# Designing a minibinder against a Klebsiella TraI domain protein

The target was a TraI domain-containing protein from Klebsiella.

Target sequence: MSIISRLFLKIRVALFGGPDHDIIFDTDDEYDIPHTPNKDVQSYLDYPSKPAGITLFSEREILSVHANRLQEINMYIGLPNSDLSEDAYTFTNLVIKPLMEYTRWIHLLPASENHHHAGTGGLLTHSLETAFLALKFAYSTELLPIGLQDEEQIRKRRYLYAAFICGLLHDAGKIFDVDVISSTPGVKSTWRPLSSSLMDWAKSNRIFSYEVIWRKRQANEHSVRAPVFLERCLNDTCLNYLSDVVKERGNDSNLL

Starting design, a 90-residue minibinder: MSSLALILAFLIRAITLNDEALEQYFDERGIDPNENEEEYERVKEEIIKEQFELFKALMDKYNSEGEVTEEDVEEQIEKLEEFIEKILSE

Predicted structure:
């Protein structure tokens, strides 16, 4: 959050009597990701040691760190940005909203214990890198015209989105490889990715910091949970957009 | 499974193989990729370039013949696996 935005927030709180009312940002700014990284979050992530555990940040704050990547995705994915309808096929509805939900589940978890992206926030960074790679592959190839030119553009855009989602979620099952333990003084709680997101667990238990414990994955937990993760992140609008690709493949085809 | 779905399945499998190959490359050499970003990006770029050529070959077949089969995808996966084995043996 910029110095100007923090001052504005302080003035609004003083005038309207409380920070418990998140009135200013809940309706207009929820899905409007800043075009520049939040400097507090970026500085936090750049510091290599987290001896008190990983600090809770909002989805919007976390995604702002990836603003350049999000702009790159926006340039390739071929979705408009201007329609405010909740069921419109826009960048906000098809990309930002699923990413916010994904971030609620994975927050700043690392991608691995000891490999690349082992640092704080590595899983989201990796997920966005692979999503963009898949999108660029799909973007860089032509599709055979099968029908009218308008139908071809629709097929191409749906294919681009399918590639993006496949890349984004390919590694989502890694959340079942960890236990998350509160490192908040006086709060003892453990999160497992079964019934609520990491961020909902943190809010419900008044947790502002946590530690990651790596565990051996049980054979059936990862495979059972992967399809559920699609339902957690993709609402009906996203699934309907994907169905045009499935429709072209026939009724017995599975996109994912 | 439609031809476009099979090509996406190749893409997902290739991304998974890339992740596994990069982990194995650095594990076998005892090198921390987070402290060797230049080498990490070099290896990643080599594998990604091959992945793209194999992906493009499937799209080219789809565009020229109207069909990609499961056997086509498996052939391209085998080629990618062979390429990765060469990278790992460097």
């Amino acid at each position: 959050m910029s110095i100007i935005s923090r001052l504005f927030l302080k003035i609004r709180v003083a005038l309207f009597g409380g920070p418990d009312h998140d009135i200013i940002f809940d309706t207009d700014d929820e899905y409007d990701i800043p075009h520049t990284p939040n400097k507090d979050v970026q500085s936090y992530l750049d510091y290599p040691s987290k001896p008190a555990g990983i600090t809770l940040f909002s989805e919007r704050e976390i995604l702002s760190v990836h603003a350049n990547r999000l702009q790159e995705i926006n340039m390739y994915i071929g979705l408009p940005n201007s329609d405010l309808s909740e069921d419109a096929y826009t960048f906000t509805n098809l990309v930002i909203k699923p990413l916010m939900e994904y971030t609620r589940w994975i927050h700043l978890l690392p991608a691995s214990e000891n490999h690349h992206h082992a640092g704080t926030g590595g899983l989201l960074t990796h997920s966005l890198e692979t999503a963009f790679l898949a999108l660029k592959f799909a973007y860089s190839t032509e599709l055979l015209p099968i029908g009218l030119q308008d139908e071809e553009q629709i097929r191409k855009r749906r294919y681009l989105y399918a590639a993006f989602i496949c890349g984004l979620l390919h590694d989502a099952g890694k959340i079942f490889d960890v236990d998350v333990i509160s490192s908040t003084p006086g709060v003892k709680s453990t999160w497992r990715p079964l019934s609520s997101s990491l961020m909902d667990w943190a809010k419900s238990n008044r947790i502002f910091s946590y530690e990651v414990i790596w565990r051996k994955r049980q054979a059936n937990e990862h495979s059972v949970r992967a399809p559920v993760f699609l339902e957690r992140c993709l609402n009906d609008t996203c699934l309907n957009y994907l169905s045009d690709v499935v429709k072209e493949r026939g009724n017995d085809s599975n996109l994912l | 499974m439609s031809s476009l779905a099979l090509i996406l399945a190749f893409l997902i499998r290739a991304i998974t193989l890339n992740d596994e190959a990069l982990e194995q490359y650095f594990d076998e050499r005892g090198i921390d990729p987070n402290e060797n970003e230049e080498e990490y990006e070099r290896v990643k770029e080599e594998i990604i370039k091959e992945q793209f050529e194999l992906f493009k070959a499937l799209m080219d077949k789809y565009n020229s013949e109207g069909e990609v089969t499961e056997e086509d995808v498996e052939e391209q996966i085998e080629k990618l696996e062979e390429f990765i084995e060469k990278i790992l043996s460097e």

All structures and outcomes here are computed predictions, untested by experiment.

The binder met the target with two helices. On the first, L4, L8, L11, I12 and I15 lay against a largely hydrophobic surface including target A134, F137, Y159 and C166. On the second, I48, Q51, F52 and F55 gathered around target F137. Polar contacts flanked this core, among them binder D19 with target H126 and H170, and binder Y62 with target R155.

Each variant was compared with the working design, the best one up to that point. Replacements always refer to the binder.

## 1. I15V, D19R and E23I

Set against the starting design, this variant was predicted to bind far worse. I15 had touched target T130 and H170, D19 had hydrogen-bonded to H126 and H170, and E23 had rested against H115. No reliable pose emerged. Losing the aspartate's hydrogen bonds may have outweighed removing its negative charge from beside target D171, but the replacements could not be separated.

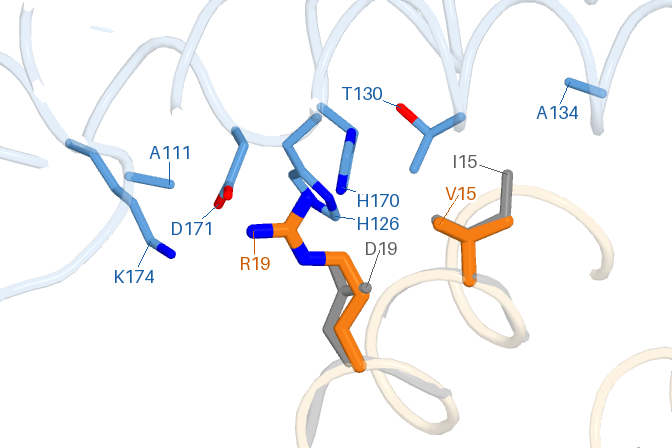
D19R and I15V overlaid on the earlier pose near target H126, T130 and H170, with old side chains gray, new ones orange and target residues blue. Dashes in these pictures mark polar contacts in a single prediction; only those that persist from model to model count as bonds in the text.

## 2. I12V and F52W

With I12V and F52W, predicted affinity rose. The smaller valine still reached target C166, while tryptophan kept the phenylalanine's contacts with target F137 and S140 and added T141. The broader ring plausibly covered more surface, although neither replacement was tried alone. Both entered the working design.

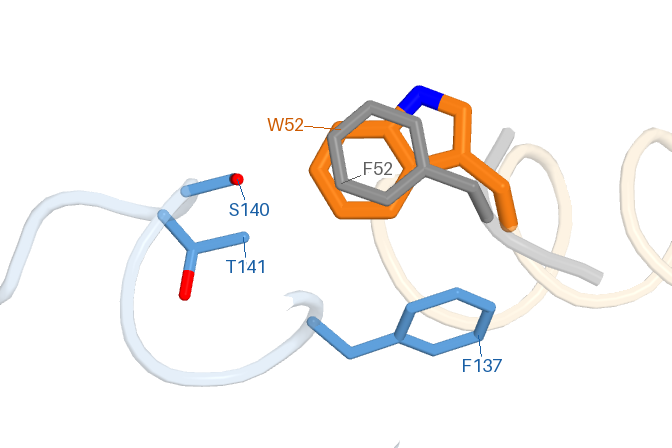
F52W beside target F137, S140 and T141.

## 3. V12E, W52Y and Y62F

For this variant, the model expected binding to hold about level. Tyrosine at 52 reached the same target residues as tryptophan. E12 only grazed target C166 and H170, and F62, lacking a hydroxyl, lost the hydrogen bond to target R155. These positions seemed to allow some latitude, but the working design stayed unchanged.

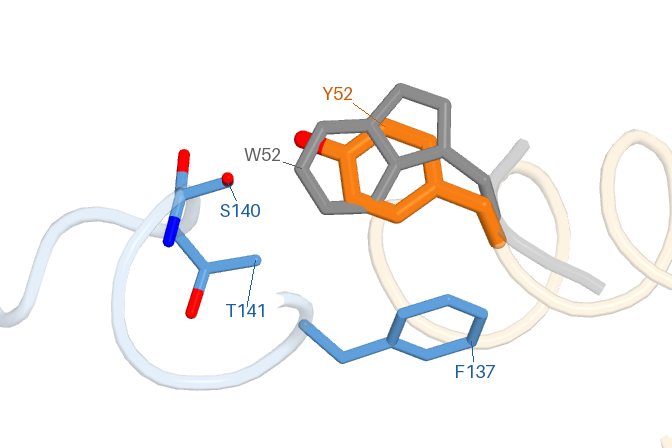
W52Y beside target F137, S140 and T141.

## 4. L4Y, F55S and Y62D

These replacements greatly weakened predicted binding. Y4 gave up the leucine's contacts with target L143 and E248, keeping Y159 and reaching R158 and L242. Serine at 55 lost the ring's contacts with target F137 and T141. D62 formed a salt bridge with target R155, but the pose shifted and binder L8 and L11 lost contacts. The new charge pair apparently could not offset the disturbed core.

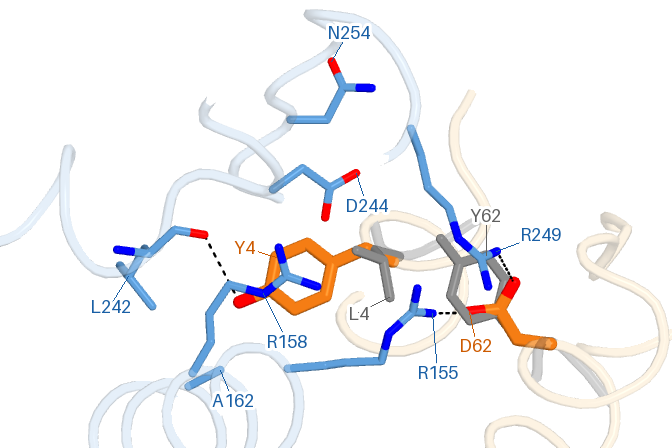
L4Y and Y62D near target R155, R158 and L242, with the old binder overlaid on the new pose.

## 5. I15N and Y62S

Compared with the working design, this variant's computed binding was inferior. N15 still touched target T130 and H170, but put a polar amide where a hydrocarbon had been. The short S62 reached neither R155 nor E248 of the target. The pose shifted, and binder L4 and L8 parted from target Y159, which may explain the decline.

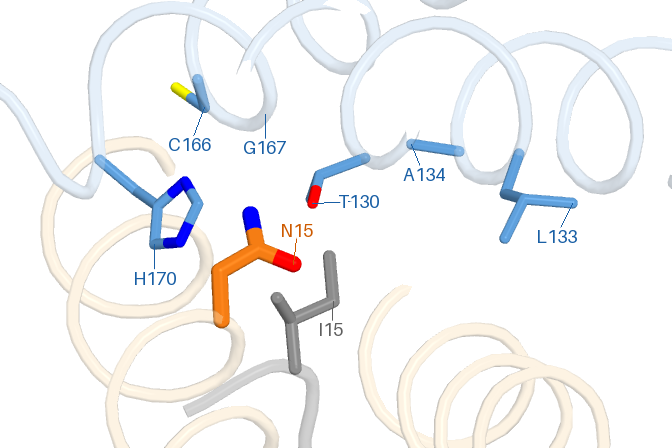
I15N among target T130, L133, A134 and H170.

## 6. N34Q, Y62F and N63S

Affinity was predicted to be far lower with these replacements, and no dependable pose was found. N34 had hydrogen-bonded to the target backbone at H115, N63 to the backbone at E142 and L144, and Y62 to R155. Since Y62F had been tolerated in variant 3, suspicion fell more on the asparagine replacements, as backbone hydrogen bonds depend on side-chain reach.

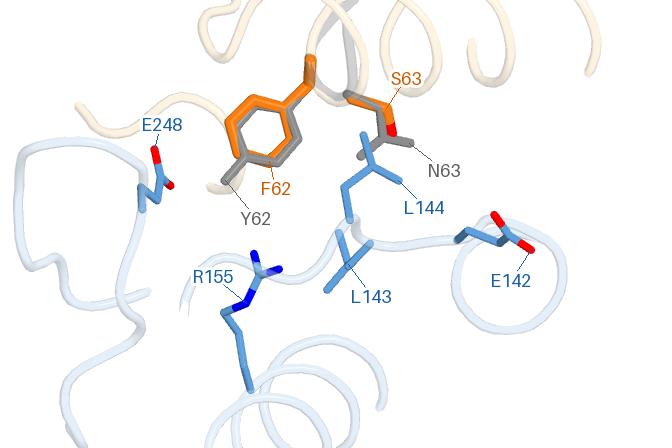
N63S and Y62F overlaid on the earlier pose near target E142, L144 and R155.

## 7. S2K, L4I and E23D

Here the model expected a steep fall in binding. K2 lost the serine's faint contacts with target E248 and S253, while D23 gained a hydrogen bond to target H115. I4 retained target Y159 but lost L143 and E248. Isoleucine branches closer to the backbone than leucine and may have fitted poorly, though it was not tried alone.

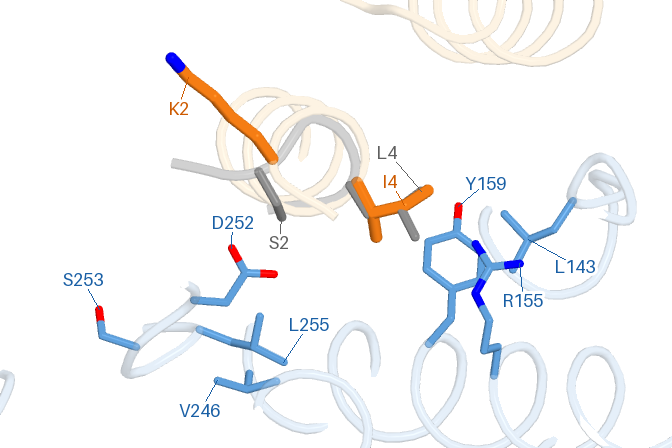
L4I and S2K near target L143, Y159 and S253.

## 8. L8I

L8I sharply weakened modelled binding. Leucine had sat against target Y159, A162 and A163, and isoleucine exchanged A163 for C166. That modest change hardly explained so large an effect. Because the two side chains are isomers, the likeliest inference was that shape mattered here beyond hydrophobicity.

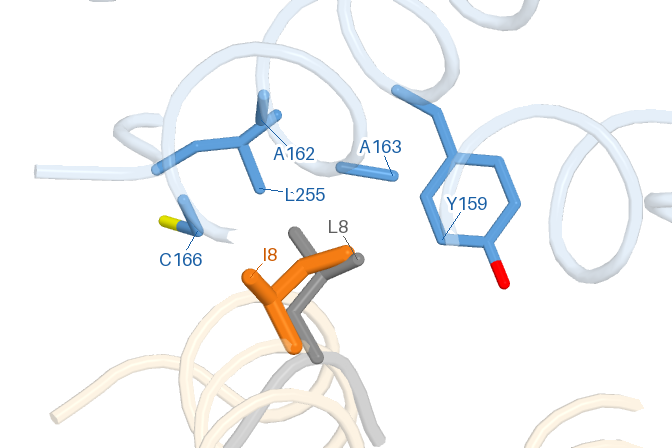
L8I among target Y159, A162, A163 and C166.

## 9. Y40F, F55S and Y62F

Against the working design, this variant was predicted to be much inferior. F40 still touched target H116 without hydrogen-bonding to it, and F62 made no lasting contact. S55 kept target F137 but lost T141, while binder I48 and Q51 came away from F137. As in variant 4, removing the ring at 55 may have loosened the core, here compounded by lost hydrogen bonds.

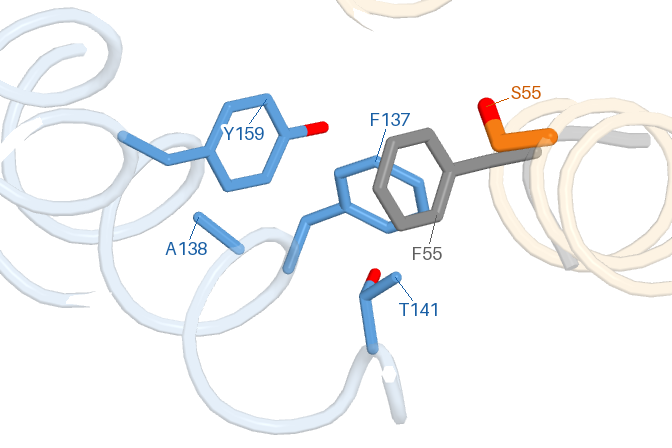
F55S near target F137, A138 and T141.

## 10. I15Y

Predicted affinity was far lower with I15Y. Tyrosine kept target T130 and H170, added L133 and A134, and hydrogen-bonded to the A134 backbone. However, binder L11 lost its own contact with A134. The hydroxyl may have been costly to bury or may have wedged the ring awkwardly, so extra contacts did not mean a better fit.

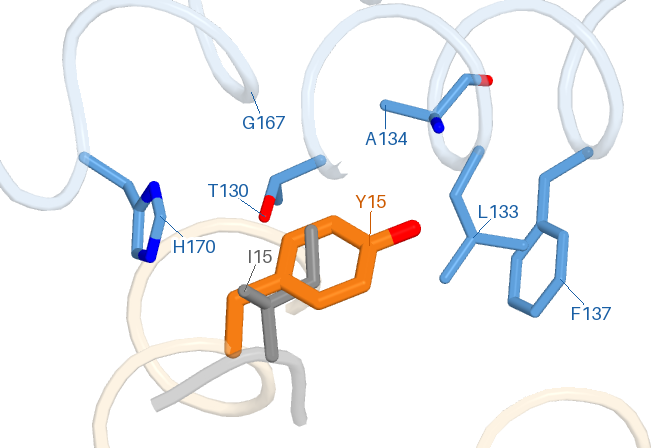
I15Y among target T130, L133, A134 and H170.

## 11. F55Y

For F55Y, the model expected binding to rise. The ring stayed against target F137 and T141, and its new hydroxyl hydrogen-bonded to target Y159. The gain probably came from adding a well-placed polar partner while preserving the packing. F55Y joined the working design.

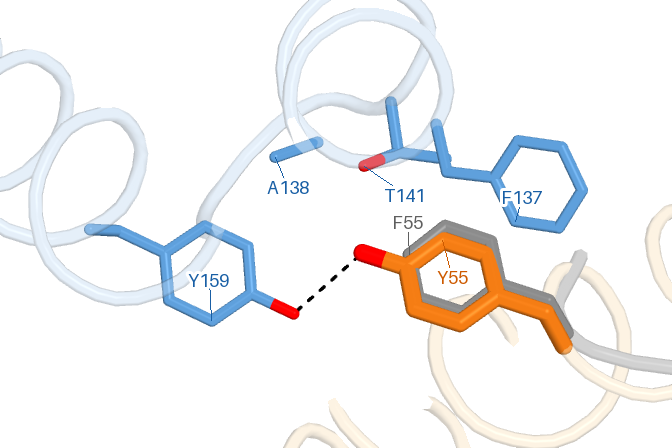
F55Y beside target F137, T141 and Y159.

## 12. I48V and N63R

This pair had little effect on predicted binding and was not retained. V48 maintained contact with target L133 and F137. R63 traded the asparagine's backbone hydrogen bonds at target E142 and L144 for one at L143, suggesting that this loop could be gripped in different ways. Binder Y62 again lost its bond to target R155 without an evident net cost.

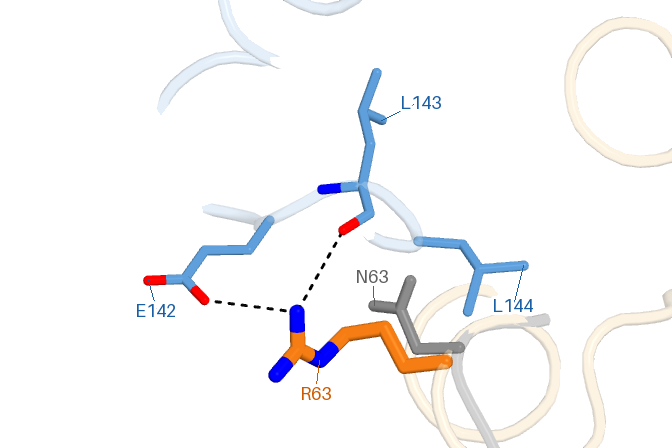
N63R beside target E142, L143 and L144.

## 13. E23T and E37V

In predicted binding, this variant was hard to distinguish from the working design, which was kept. T23 touched target H115 as glutamate had. V37 could not hydrogen-bond to target H116, and binder P33 also left that histidine. These contacts at the edge of the interface apparently contributed little.

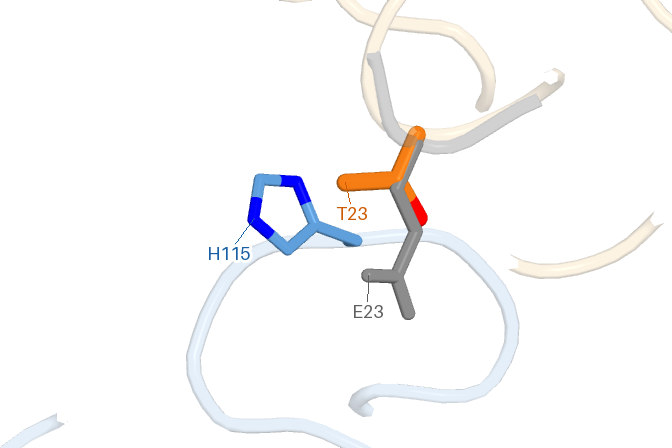
E23T beside target H115.

## 14. L11N and D27N

Computed affinity dropped greatly with this pair. N11 kept target F137 but lost A134, and N27 merely brushed target H115, to which aspartate had hydrogen-bonded. Binder I48 and M59 also lost contact with target F137 and L143, respectively. A polar amide in the hydrophobic core was a plausible cause, though D27N may have contributed.

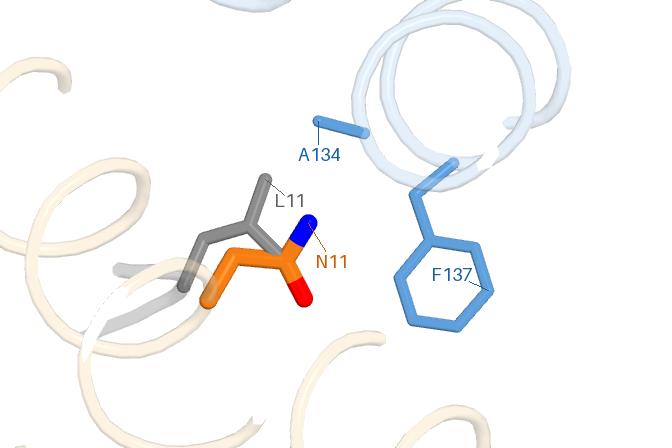
L11N beside target A134 and F137.

## 15. I15F, N18K and Q51S

The model expected these replacements to strengthen binding. F15 kept target T130 and left H170, gaining L133, A134 and F137. K18 lightly touched target L133, where asparagine had made no stable contact, and S51 stayed against F137. Binder Y55 gained a hydrogen bond to target T141. The contrast with I15Y suggested that this site suited a ring without a hydroxyl, although I15F was not isolated. All three were carried forward.

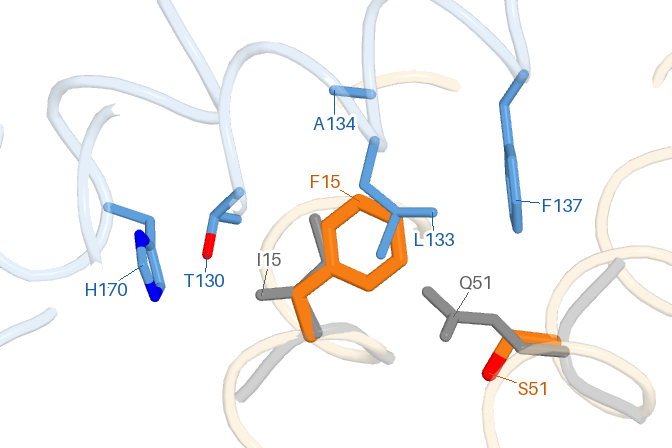
I15F and Q51S near target T130, L133, A134 and F137.

## 16. Y55A

Y55A severely weakened predicted binding and was discarded. Alanine still touched target F137 but lost the hydrogen bonds to T141 and Y159. Binder F15 and I48 also lost F137, and L11 lost target A134. The tyrosine therefore seemed to support its neighbours' packing as well as making its own contacts.

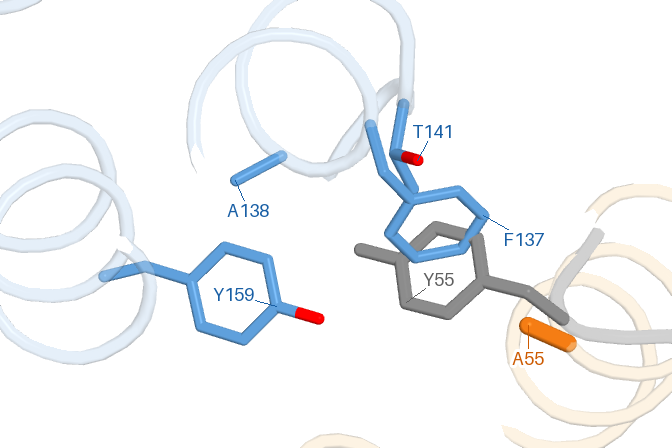
Y55A near target F137, T141 and Y159.

## The resulting design and what the target wants

The best design was variant 15, carrying I12V, I15F, N18K, Q51S, F52W and F55Y. It had a confidently modelled interface and was predicted to bind far better than the starting design.

Final sequence: MSSLALILAFLVRAFTLKDEALEQYFDERGIDPNENEEEYERVKEEIIKESWELYKALMDKYNSEGEVTEEDVEEQIEKLEEFIEKILSE

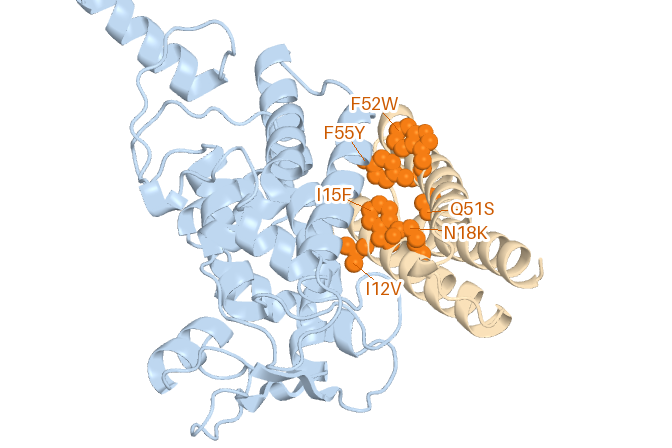
The final complex, with the target pale blue, the binder pale orange and side chains that differ from the start shown as orange spheres.

The predictions favored a close-fitting hydrophobic core around target A134, F137 and Y159. The clearest preferences, from single replacements, were leucine at binder position 8 and tyrosine at 55, where a ring could cover target F137 while its hydroxyl reached Y159. Combined replacements also supported leucines at 4 and 11, phenylalanine at 15, and tryptophan or tyrosine at 52.

Around that core, the predictions favored keeping the binder's hydrogen bonds from D19 and D27 to target histidines and from position 63 to the target's 142–144 loop, though none was probed alone. Positions 12, 23, 37, 48 and 62 tolerated some change.

The choices to avoid, as modelled, were small side chains at 55, isoleucine at 8 and tyrosine at 15, and less certainly isoleucine or tyrosine at 4 and asparagine at 11 or 15.